Shaping a minibinder against a bacterial winged helix-turn-helix protein

The surface our binder covers is mostly helical, with exposed nonpolar side chains, charged residues around them and a patch of beta strand to one side. It belongs to a bacterial winged helix-turn-helix domain-containing protein. Every structure here is a computer model, and every verdict on binding is calculated rather than measured.

Here is the target: MLTHIGITAGEIWQYLDQKESATLDELVRNIKKPRELVLMSLGWLSREGHVSVGDEHSNYVARLSSSSHA

And here is the 77-residue starting binder: SSRRKKLKKKIKKRLEKDPNYKKLKKKPGFDESVVDSVIEAAVSAVEEMDEDDEESEITTVVNPVLGLLLIQIKARS

In silico complex, binder last:
């Protein structure tokens, strides 16, 4: 059974897969979920290693994590 | 308002028991004010979910909270 955080995380992942990177504000604007759910889902994705999040001029910037097998 | 305060206390209590949170508290850049702001966001997220099982909702936000705290600590170090 999918949780609210899990559903939102999937939408974030799909957005990043197509756009390479996005700020938190861009994610909130483009994903029709409450800001706090987007934020929690971003934290979950980062904790699981699926998304890399940095701070850029007081704005979070997210991108899919590169996994290197070499 | 009373519900939000109870949720905040419960989330904080769950974090204090989490071994990953205990490790995180020892990192350079850890700041209790950041914890408070992230917990407030978690409380709002739980309220947005509005599910019947509060304990399940609290459990669901623990890993997201840890992720956000790590992001914030990394930015400060």
């Amino acid at each position: 059974m999918l949780t609210h955080i899990g559903i939102t995380a999937g939408e974030i992942w799909q957005y990043l897969d197509q756009k390479e990177s996005a700020t938190l504000d861009e994610l909130v604007r483009n994903i029709k979920k409450p800001r706090e759910l987007v934020l929690m889902s971003l934290g979950w994705l980062s904790r699981e290693g699926h998304v890399s999040v940095g701070d850029e001029h007081s704005n979070y910037v997210a991108r899919l994590s590169s996994s290197s097998h070499a | 308002s009373s519900r939000r305060k109870k949720l905040k206390k419960k989330i904080k209590k769950r974090l204090e028991k989490d071994p990953n949170y205990k490790k995180l508290k020892k990192k350079p850049g850890f700041d209790e004010s950041v914890v408070d702001s992230v917990i407030e966001a978690a409380v709002s997220a739980v309220e947005e979910m509005d599910e019947d099982d509060e304990e399940s909702e609290i459990t669901t936000v623990v890993n997201p909270v840890l992720g956000l705290l790590l992001i914030q600590i990394k930015a400060r170090s």

At the outset, the binder's third and fourth helices cover the target's Ile5, Glu36, Leu39, Met40 and Trp44, and reach its strand residues Val53 and Tyr60. Each variant changes the running best, initially this design, and is compared with it. Changed residues are always the binder's, and the residues they touch are the target's.

1. We begin with Ala41 to Leu and Ser56 to Lys. Ala41, in helix 3, grazes the target's Glu36, Leu39 and Met40, while Ser56 has no lasting contact. The predicted outcome is a wash, so neither change is kept. Leu41 now rests against those same residues and Lys56 stays clear, so a fuller contact need not bring a gain.

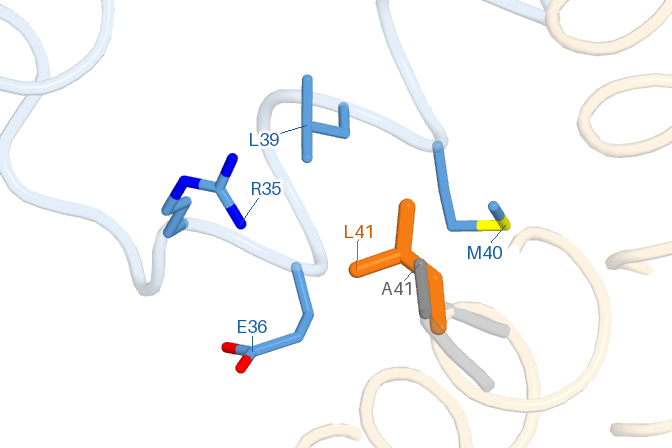
Ala41 to Leu beside the target's Glu36, Leu39 and Met40, with the old side chain gray, the new one orange and target residues blue. Dashes in these pictures mark polar contacts in a single prediction; some don't hold up in repeat predictions, and the text doesn't count them.

2. Ala41 to Leu returns with Thr60 to Phe, replacing a helix 4 residue that sits against the target's Ile5. Predicted affinity is far lower, and no reliable complex emerges. Since leucine was tolerated before, suspicion falls on phenylalanine, whose ring may be too bulky here.

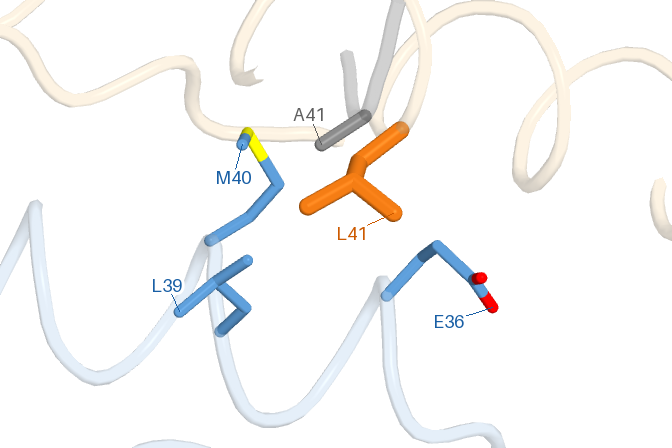
Ala41 to Leu, overlaid on the earlier pose, near the target's Glu36, Leu39 and Met40.

3. Within helix 3 we have Val38 to Pro, Ala41 to Val and Ala45 to Lys. Val38 brushes the target's Met40, Ala41 skims the same area, and Ala45 lies against Glu36. Computed binding is much weaker, with no dependable placement. Proline lacks the backbone hydrogen a helix uses and may distort it, though the other changes could contribute.

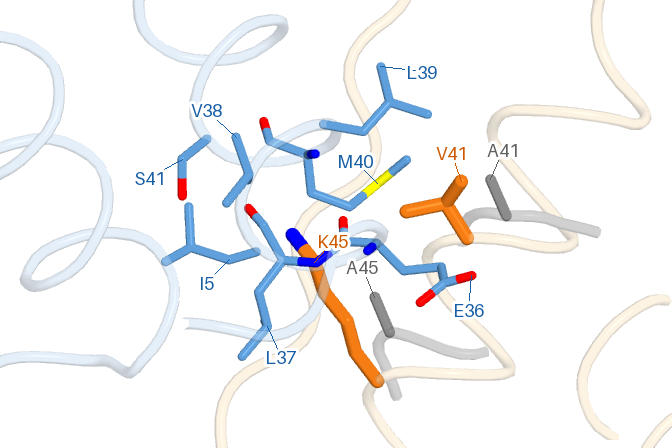
Ala45 to Lys and Ala41 to Val, overlaid on the earlier pose, near the target's Glu36, Leu37 and Met40.

4. Next come Glu51 to Asp and Ile71 to Met. Glu51 just reaches the target's His4, while Ile71 sits on Val53 and Tyr60. Predicted binding drops sharply, and the docking is uncertain. Perhaps flexible methionine fits the strand patch less snugly than branched isoleucine.

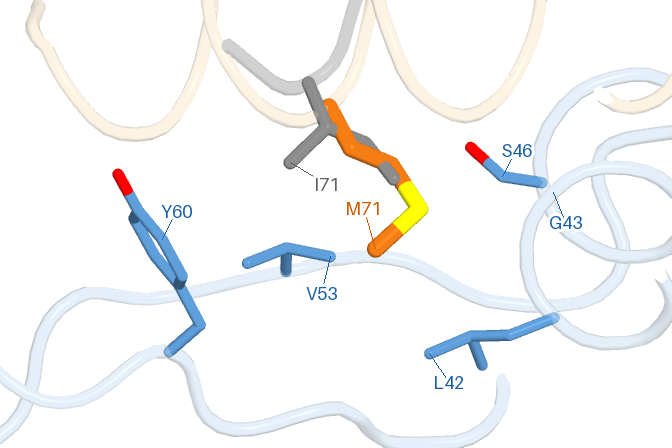
Ile71 to Met near the target's Ser46, Val53 and Tyr60.

5. Consider Glu48 to Asn, against the target's Pro34, and Glu51 to Gln, near its His4. With these changes, binding is likely to be comparable, and the starting design stays. Asn48 keeps the Pro34 contact and Gln51 grazes Thr3, suggesting that neither negative charge is essential in this design.

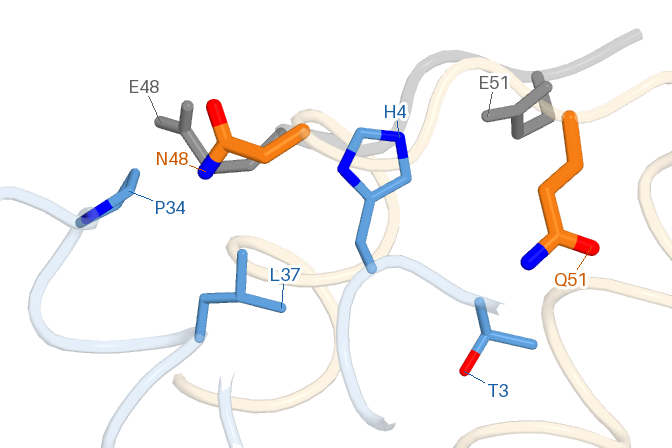
Glu48 to Asn and Glu51 to Gln near the target's Thr3, His4 and Pro34.

6. Now take Asn20 to Leu, Ala41 to Leu and Asn63 to Ala. Asn20, in helix 2, brushes the target's Arg47; Ala41 skims Glu36, Leu39 and Met40; Asn63 grazes Gly43, Trp44 and Arg47. The predicted outcome is a gain, and all three enter the running best. Leu20 settles on Arg47, Leu41 fills out its contacts, and Ala63 remains marginal. Elsewhere, the binder's Thr60 trades Ile5 for Leu2, and its Ala75 meets the target's Tyr60 as its Gln72 loses a hydrogen bond there. Leucine may suit arginine's nonpolar stem, but no change is isolated.

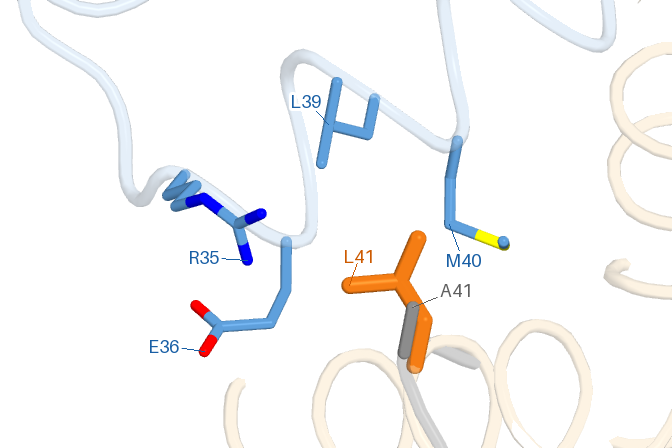
Ala41 to Leu beside the target's Arg35, Glu36, Leu39 and Met40.

7. We turn to Glu48 to Gln and Leu68 to Lys. Glu48 touches the target's Pro34, close to the like-charged Glu36, and Leu68 covers Leu39 and Gly43. Modelled affinity is far lower, with no trustworthy arrangement. Burying lysine's charge on that nonpolar surface could outweigh any relief of repulsion.

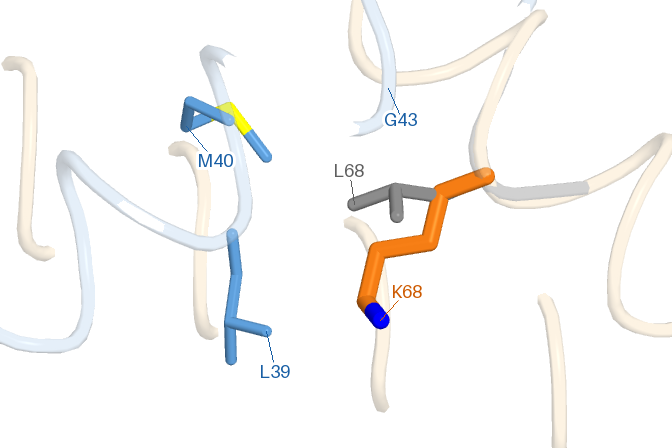
Leu68 to Lys, overlaid on the earlier pose, near the target's Leu39, Met40 and Gly43.

8. At the same positions, facing the target's Pro34 and its Leu39 and Gly43, we try Glu48 to Met and Leu68 to Thr. Computed binding is much weaker, and the complex is poorly defined. Threonine is shorter and more polar than leucine, so both losses fit a need for nonpolar coverage at 68, although position 48 changes each time.

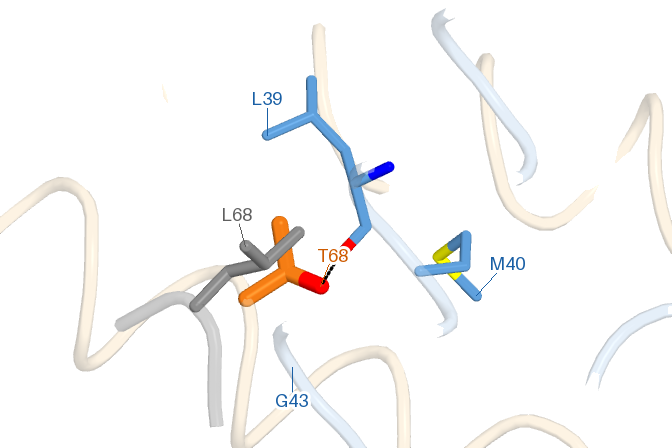
Leu68 to Thr near the target's Leu39, Met40 and Gly43.

9. Here are Ala63 to Ser and Leu66 to Asn. Both original residues graze the target's Arg47, and Ala63 also skims Gly43 and Trp44. Predicted binding falls steeply, leaving the placement in doubt. Such light contacts explain little; the new residues favor helices less and may unsettle helix 4.

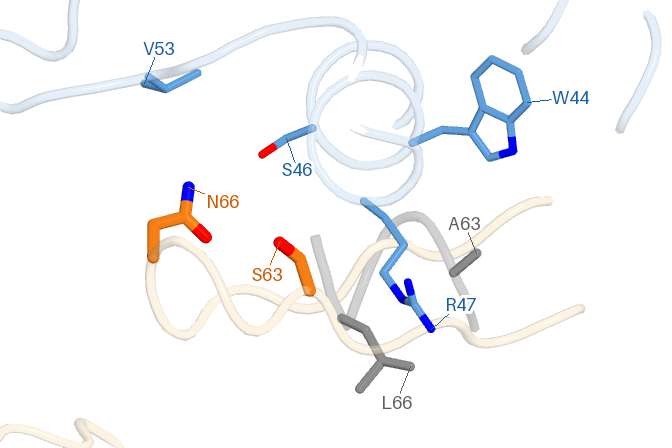
Leu66 to Asn and Ala63 to Ser, overlaid on the earlier pose, near the target's Trp44, Ser46 and Arg47.

10. Glu48 to Gln, at the target's Pro34, now accompanies Gly67 to Ala, where glycine lightly meets Gly43, Ser46 and Arg47. Binding is likely to be far poorer, and no convincing complex forms. The helices may pass too closely for even a methyl group, but Gln48 has now appeared in two losses and cannot be cleared.

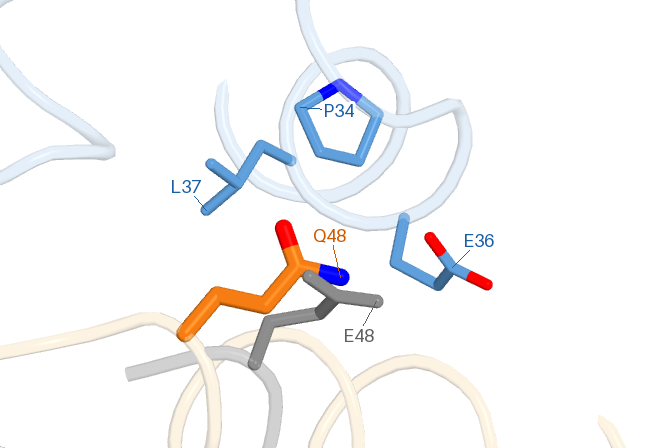
Glu48 to Gln near the target's Pro34, Glu36 and Leu37.

11. Take Ala42 to Leu, Ala45 to Glu and Glu51 to Gln. The alanines rest on the target's Met40 and Glu36 respectively, and Glu51 now hydrogen-bonds to the Met1 backbone. The predicted outcome is a large loss, without a settled pose. Leucine may crowd Met40, and the new glutamate may repel Glu36.

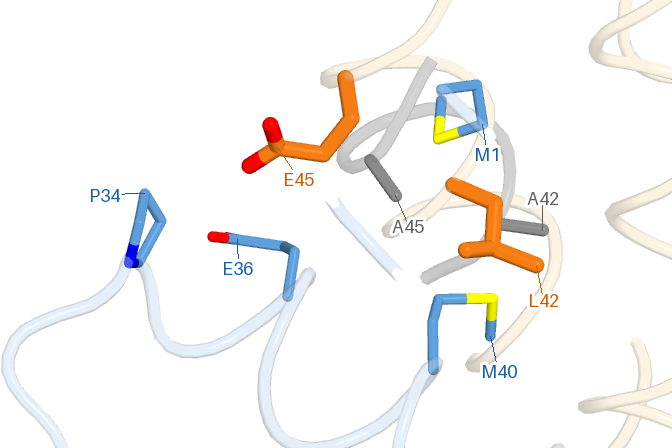
Ala45 to Glu and Ala42 to Leu, overlaid on the earlier pose, near the target's Glu36 and Met40.

12. Along helix 4 come Glu51 to Arg, Ala63 to Asn and Ala75 to Tyr. Glu51 bonds to the target's Met1 backbone, Ala63 skims Gly43, Trp44 and Arg47, and Ala75 touches Tyr60. Predicted affinity is far lower. Asn63 leans on Arg47, but Arg51 and Tyr75 find no stable partner. The binder's Leu41 and Val61 leave Met40 as its Leu68 reaches it, so the larger side chains may shift the fit.

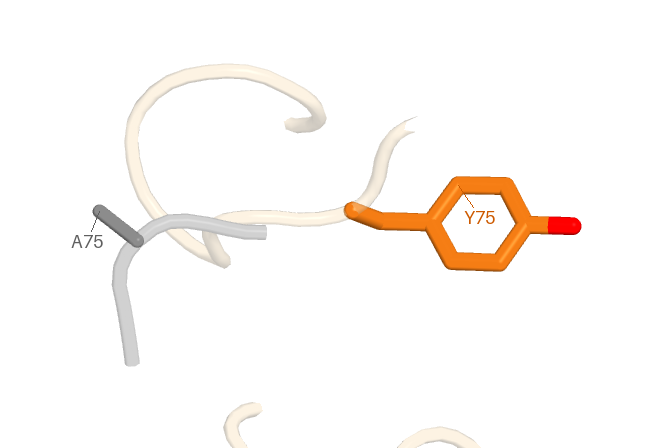
Ala75 to Tyr, with the old binder overlaid on the new pose and no target residue close enough to draw.

13. Next are Ala45 to Ser, against the target's Glu36, and Val65 to Ile, against its Met40. Computed binding is much weaker, with no credible docking. These modest changes leave the cause unclear, though position 45 may prefer a nonpolar group, or isoleucine may crowd Met40.

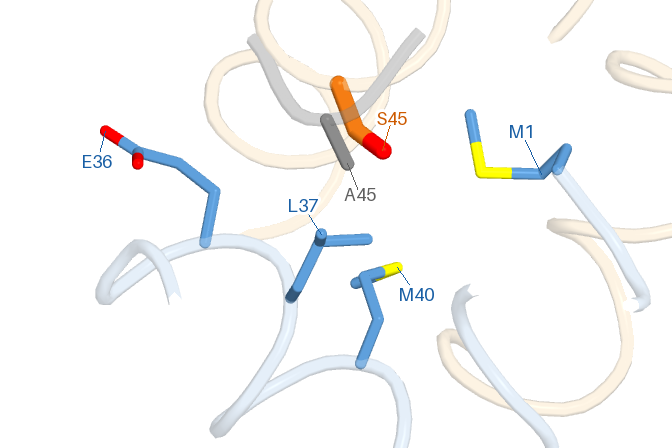
Ala45 to Ser, overlaid on the earlier pose, near the target's Glu36, Leu37 and Met40.

14. Now we have Asp52 to Glu and Thr60 to Lys. Asp52 makes no lasting contact, while Thr60 rests on the target's Met1 and Leu2. Predicted binding goes down. Glu52 stays clear and Lys60 retains only Met1, although the binder's Ala45 gains Met40. Together with the phenylalanine result, this suggests that position 60 suits a compact side chain.

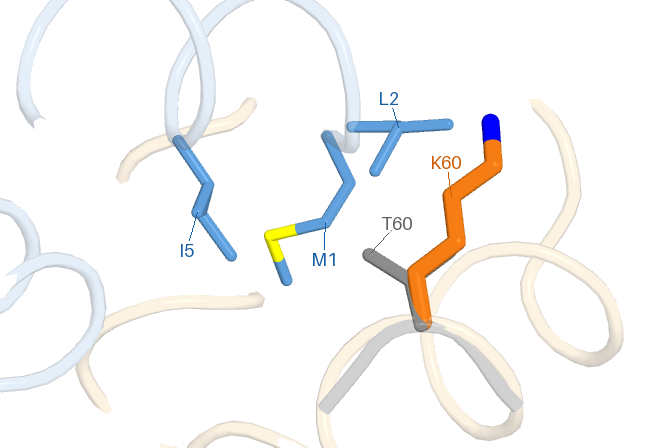
Thr60 to Lys near the target's Met1, Leu2 and Ile5.

15. Consider Ala42 to Ile, on the target's Met40, with Glu57 to Asp, on its Met1. Binding is likely to be far poorer, and the binder cannot be placed reliably. As with leucine, extra bulk at 42 may obstruct Met40, though aspartate's shorter reach could also matter.

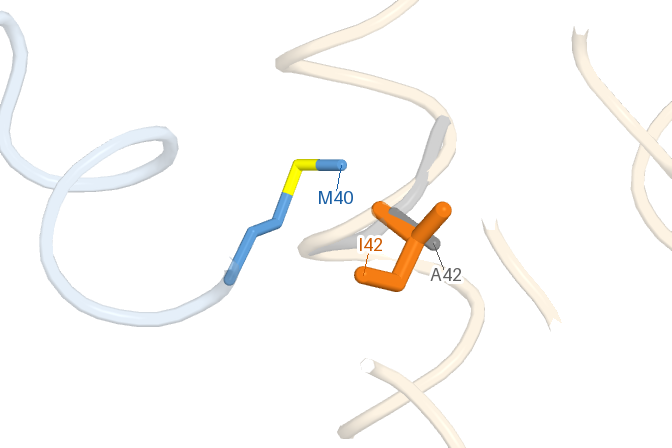
Ala42 to Ile beside the target's Met40.

16. We move to Asp53 to Glu and Leu70 to Met. Asp53 has no steady partner, and Leu70 grazes the target's Arg47. The predicted outcome is a gain, and both changes are carried forward. Their own contacts stay as they were and do not explain it. Elsewhere, the binder's Gln72 regains its hydrogen bond to Tyr60, and its Leu68 picks up Met40 as its Leu41 lets go, hinting at a subtle reseating.

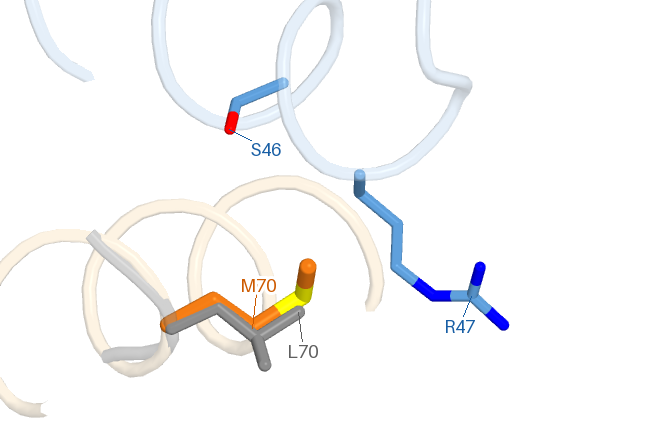
Leu70 to Met near the target's Ser46 and Arg47.

17. Here come Ala45 to Ile, Ala63 to Glu and Pro64 to His. Ala45 touches the target's Glu36, Ala63 skims Gly43, Trp44, Arg47 and Glu48, and Pro64 sits on Met40 and Trp44. Modelled affinity is far lower, and the arrangement is unresolved. Histidine may be too large for this close approach, and glutamate may repel the target's Glu48.

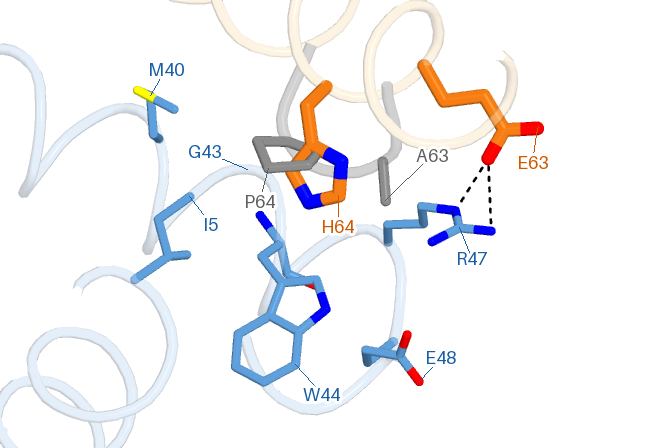
Pro64 to His and Ala63 to Glu near the target's Met40, Trp44, Arg47 and Glu48.

18. Now take Leu20 to Asn, Met49 to Asn and Glu57 to Ser. Leu20 lies on the target's Arg47; Met49, in a loop, covers Met1, His4 and Pro34; Glu57 touches Met1 and hydrogen-bonds to its backbone. Computed binding is much weaker. All three replacements merely brush the target, and helix 3 loses contacts with Glu36 and Met40, despite new binder contacts with Leu2. These small polar residues probably give up useful packing.

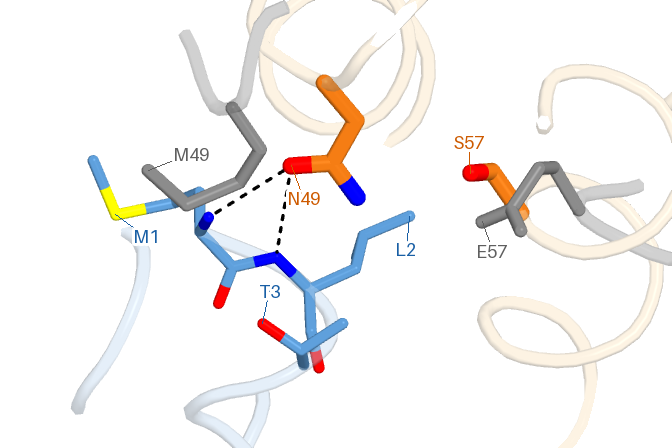
Met49 to Asn and Glu57 to Ser near the target's Met1, Leu2 and Thr3, with the old binder overlaid on the new pose.

19. We try Ala45 to Val, against the target's Glu36, and Pro64 to Gly, against its Met40 and Trp44. Predicted binding goes up, and both changes are kept. Val45 adds Leu37 to its Glu36 contact, while Gly64 only skims Met40, Gly43 and Trp44. Several binder contacts with Met1 disappear, and Glu57 moves to Thr3 and His4, bonding to the His4 backbone. Valine may fill a small gap, and glycine may let helix 4 settle, but their contributions are not separated.

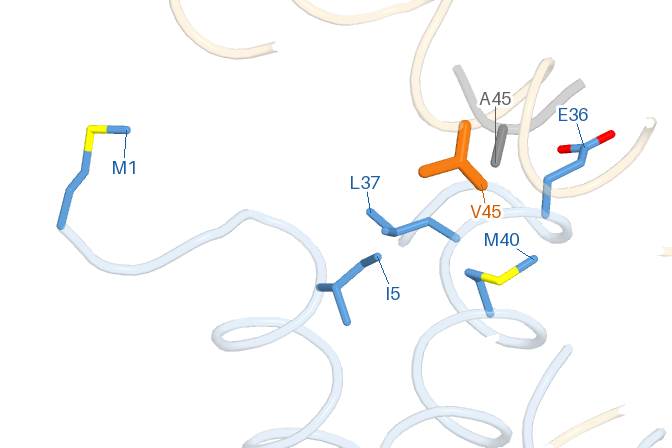
Ala45 to Val near the target's Glu36, Leu37 and Met40.

That variant is the best overall, with a confidently modelled interface and far better predicted binding than the start. It carries Asn20 to Leu, Ala41 to Leu, Ala45 to Val, Asp53 to Glu, Asn63 to Ala, Pro64 to Gly and Leu70 to Met.

Its sequence is: SSRRKKLKKKIKKRLEKDPLYKKLKKKPGFDESVVDSVIELAVSVVEEMDEDEEESEITTVVAGVLGLLMIQIKARS

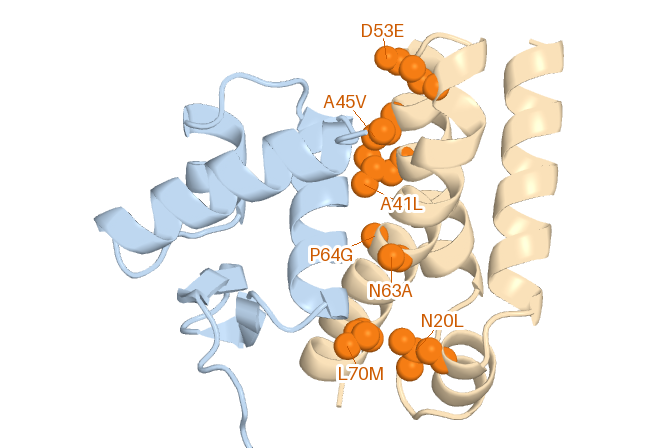
The whole final complex, with the target pale blue, the binder pale orange and side chains that differ from the start as orange spheres.

So what does this target want? The predictions favor nonpolar coverage of its Leu39 and Met40, supplied by the binder's Leu41, Ala42, Val61, Val65 and Leu68. They favor compact residues nearby: valine at binder position 45 against Glu36 and Leu37, and threonine at 60 against Ile5 and Trp44. Where helix 4 crosses the target's Gly43, they favor alanine at 63 and glycine at 64 and 67.

At the edges, the favored design puts Leu20 on the target's Arg47, and Ile71 and Ala75 on its strand patch around Tyr60. The binder's Met49 covers the target's His4, while its Glu53 and Glu57 provide hydrogen bonds there.

Because changes came in groups, the cautions are inferences. The predictions weigh against bulk at binder positions 42, 60 and 64, polar or charged residues at 45 and 68, and shorter side chains at 49 and 57. Above all, they favor a close nonpolar fit that leaves room for the target's Met40.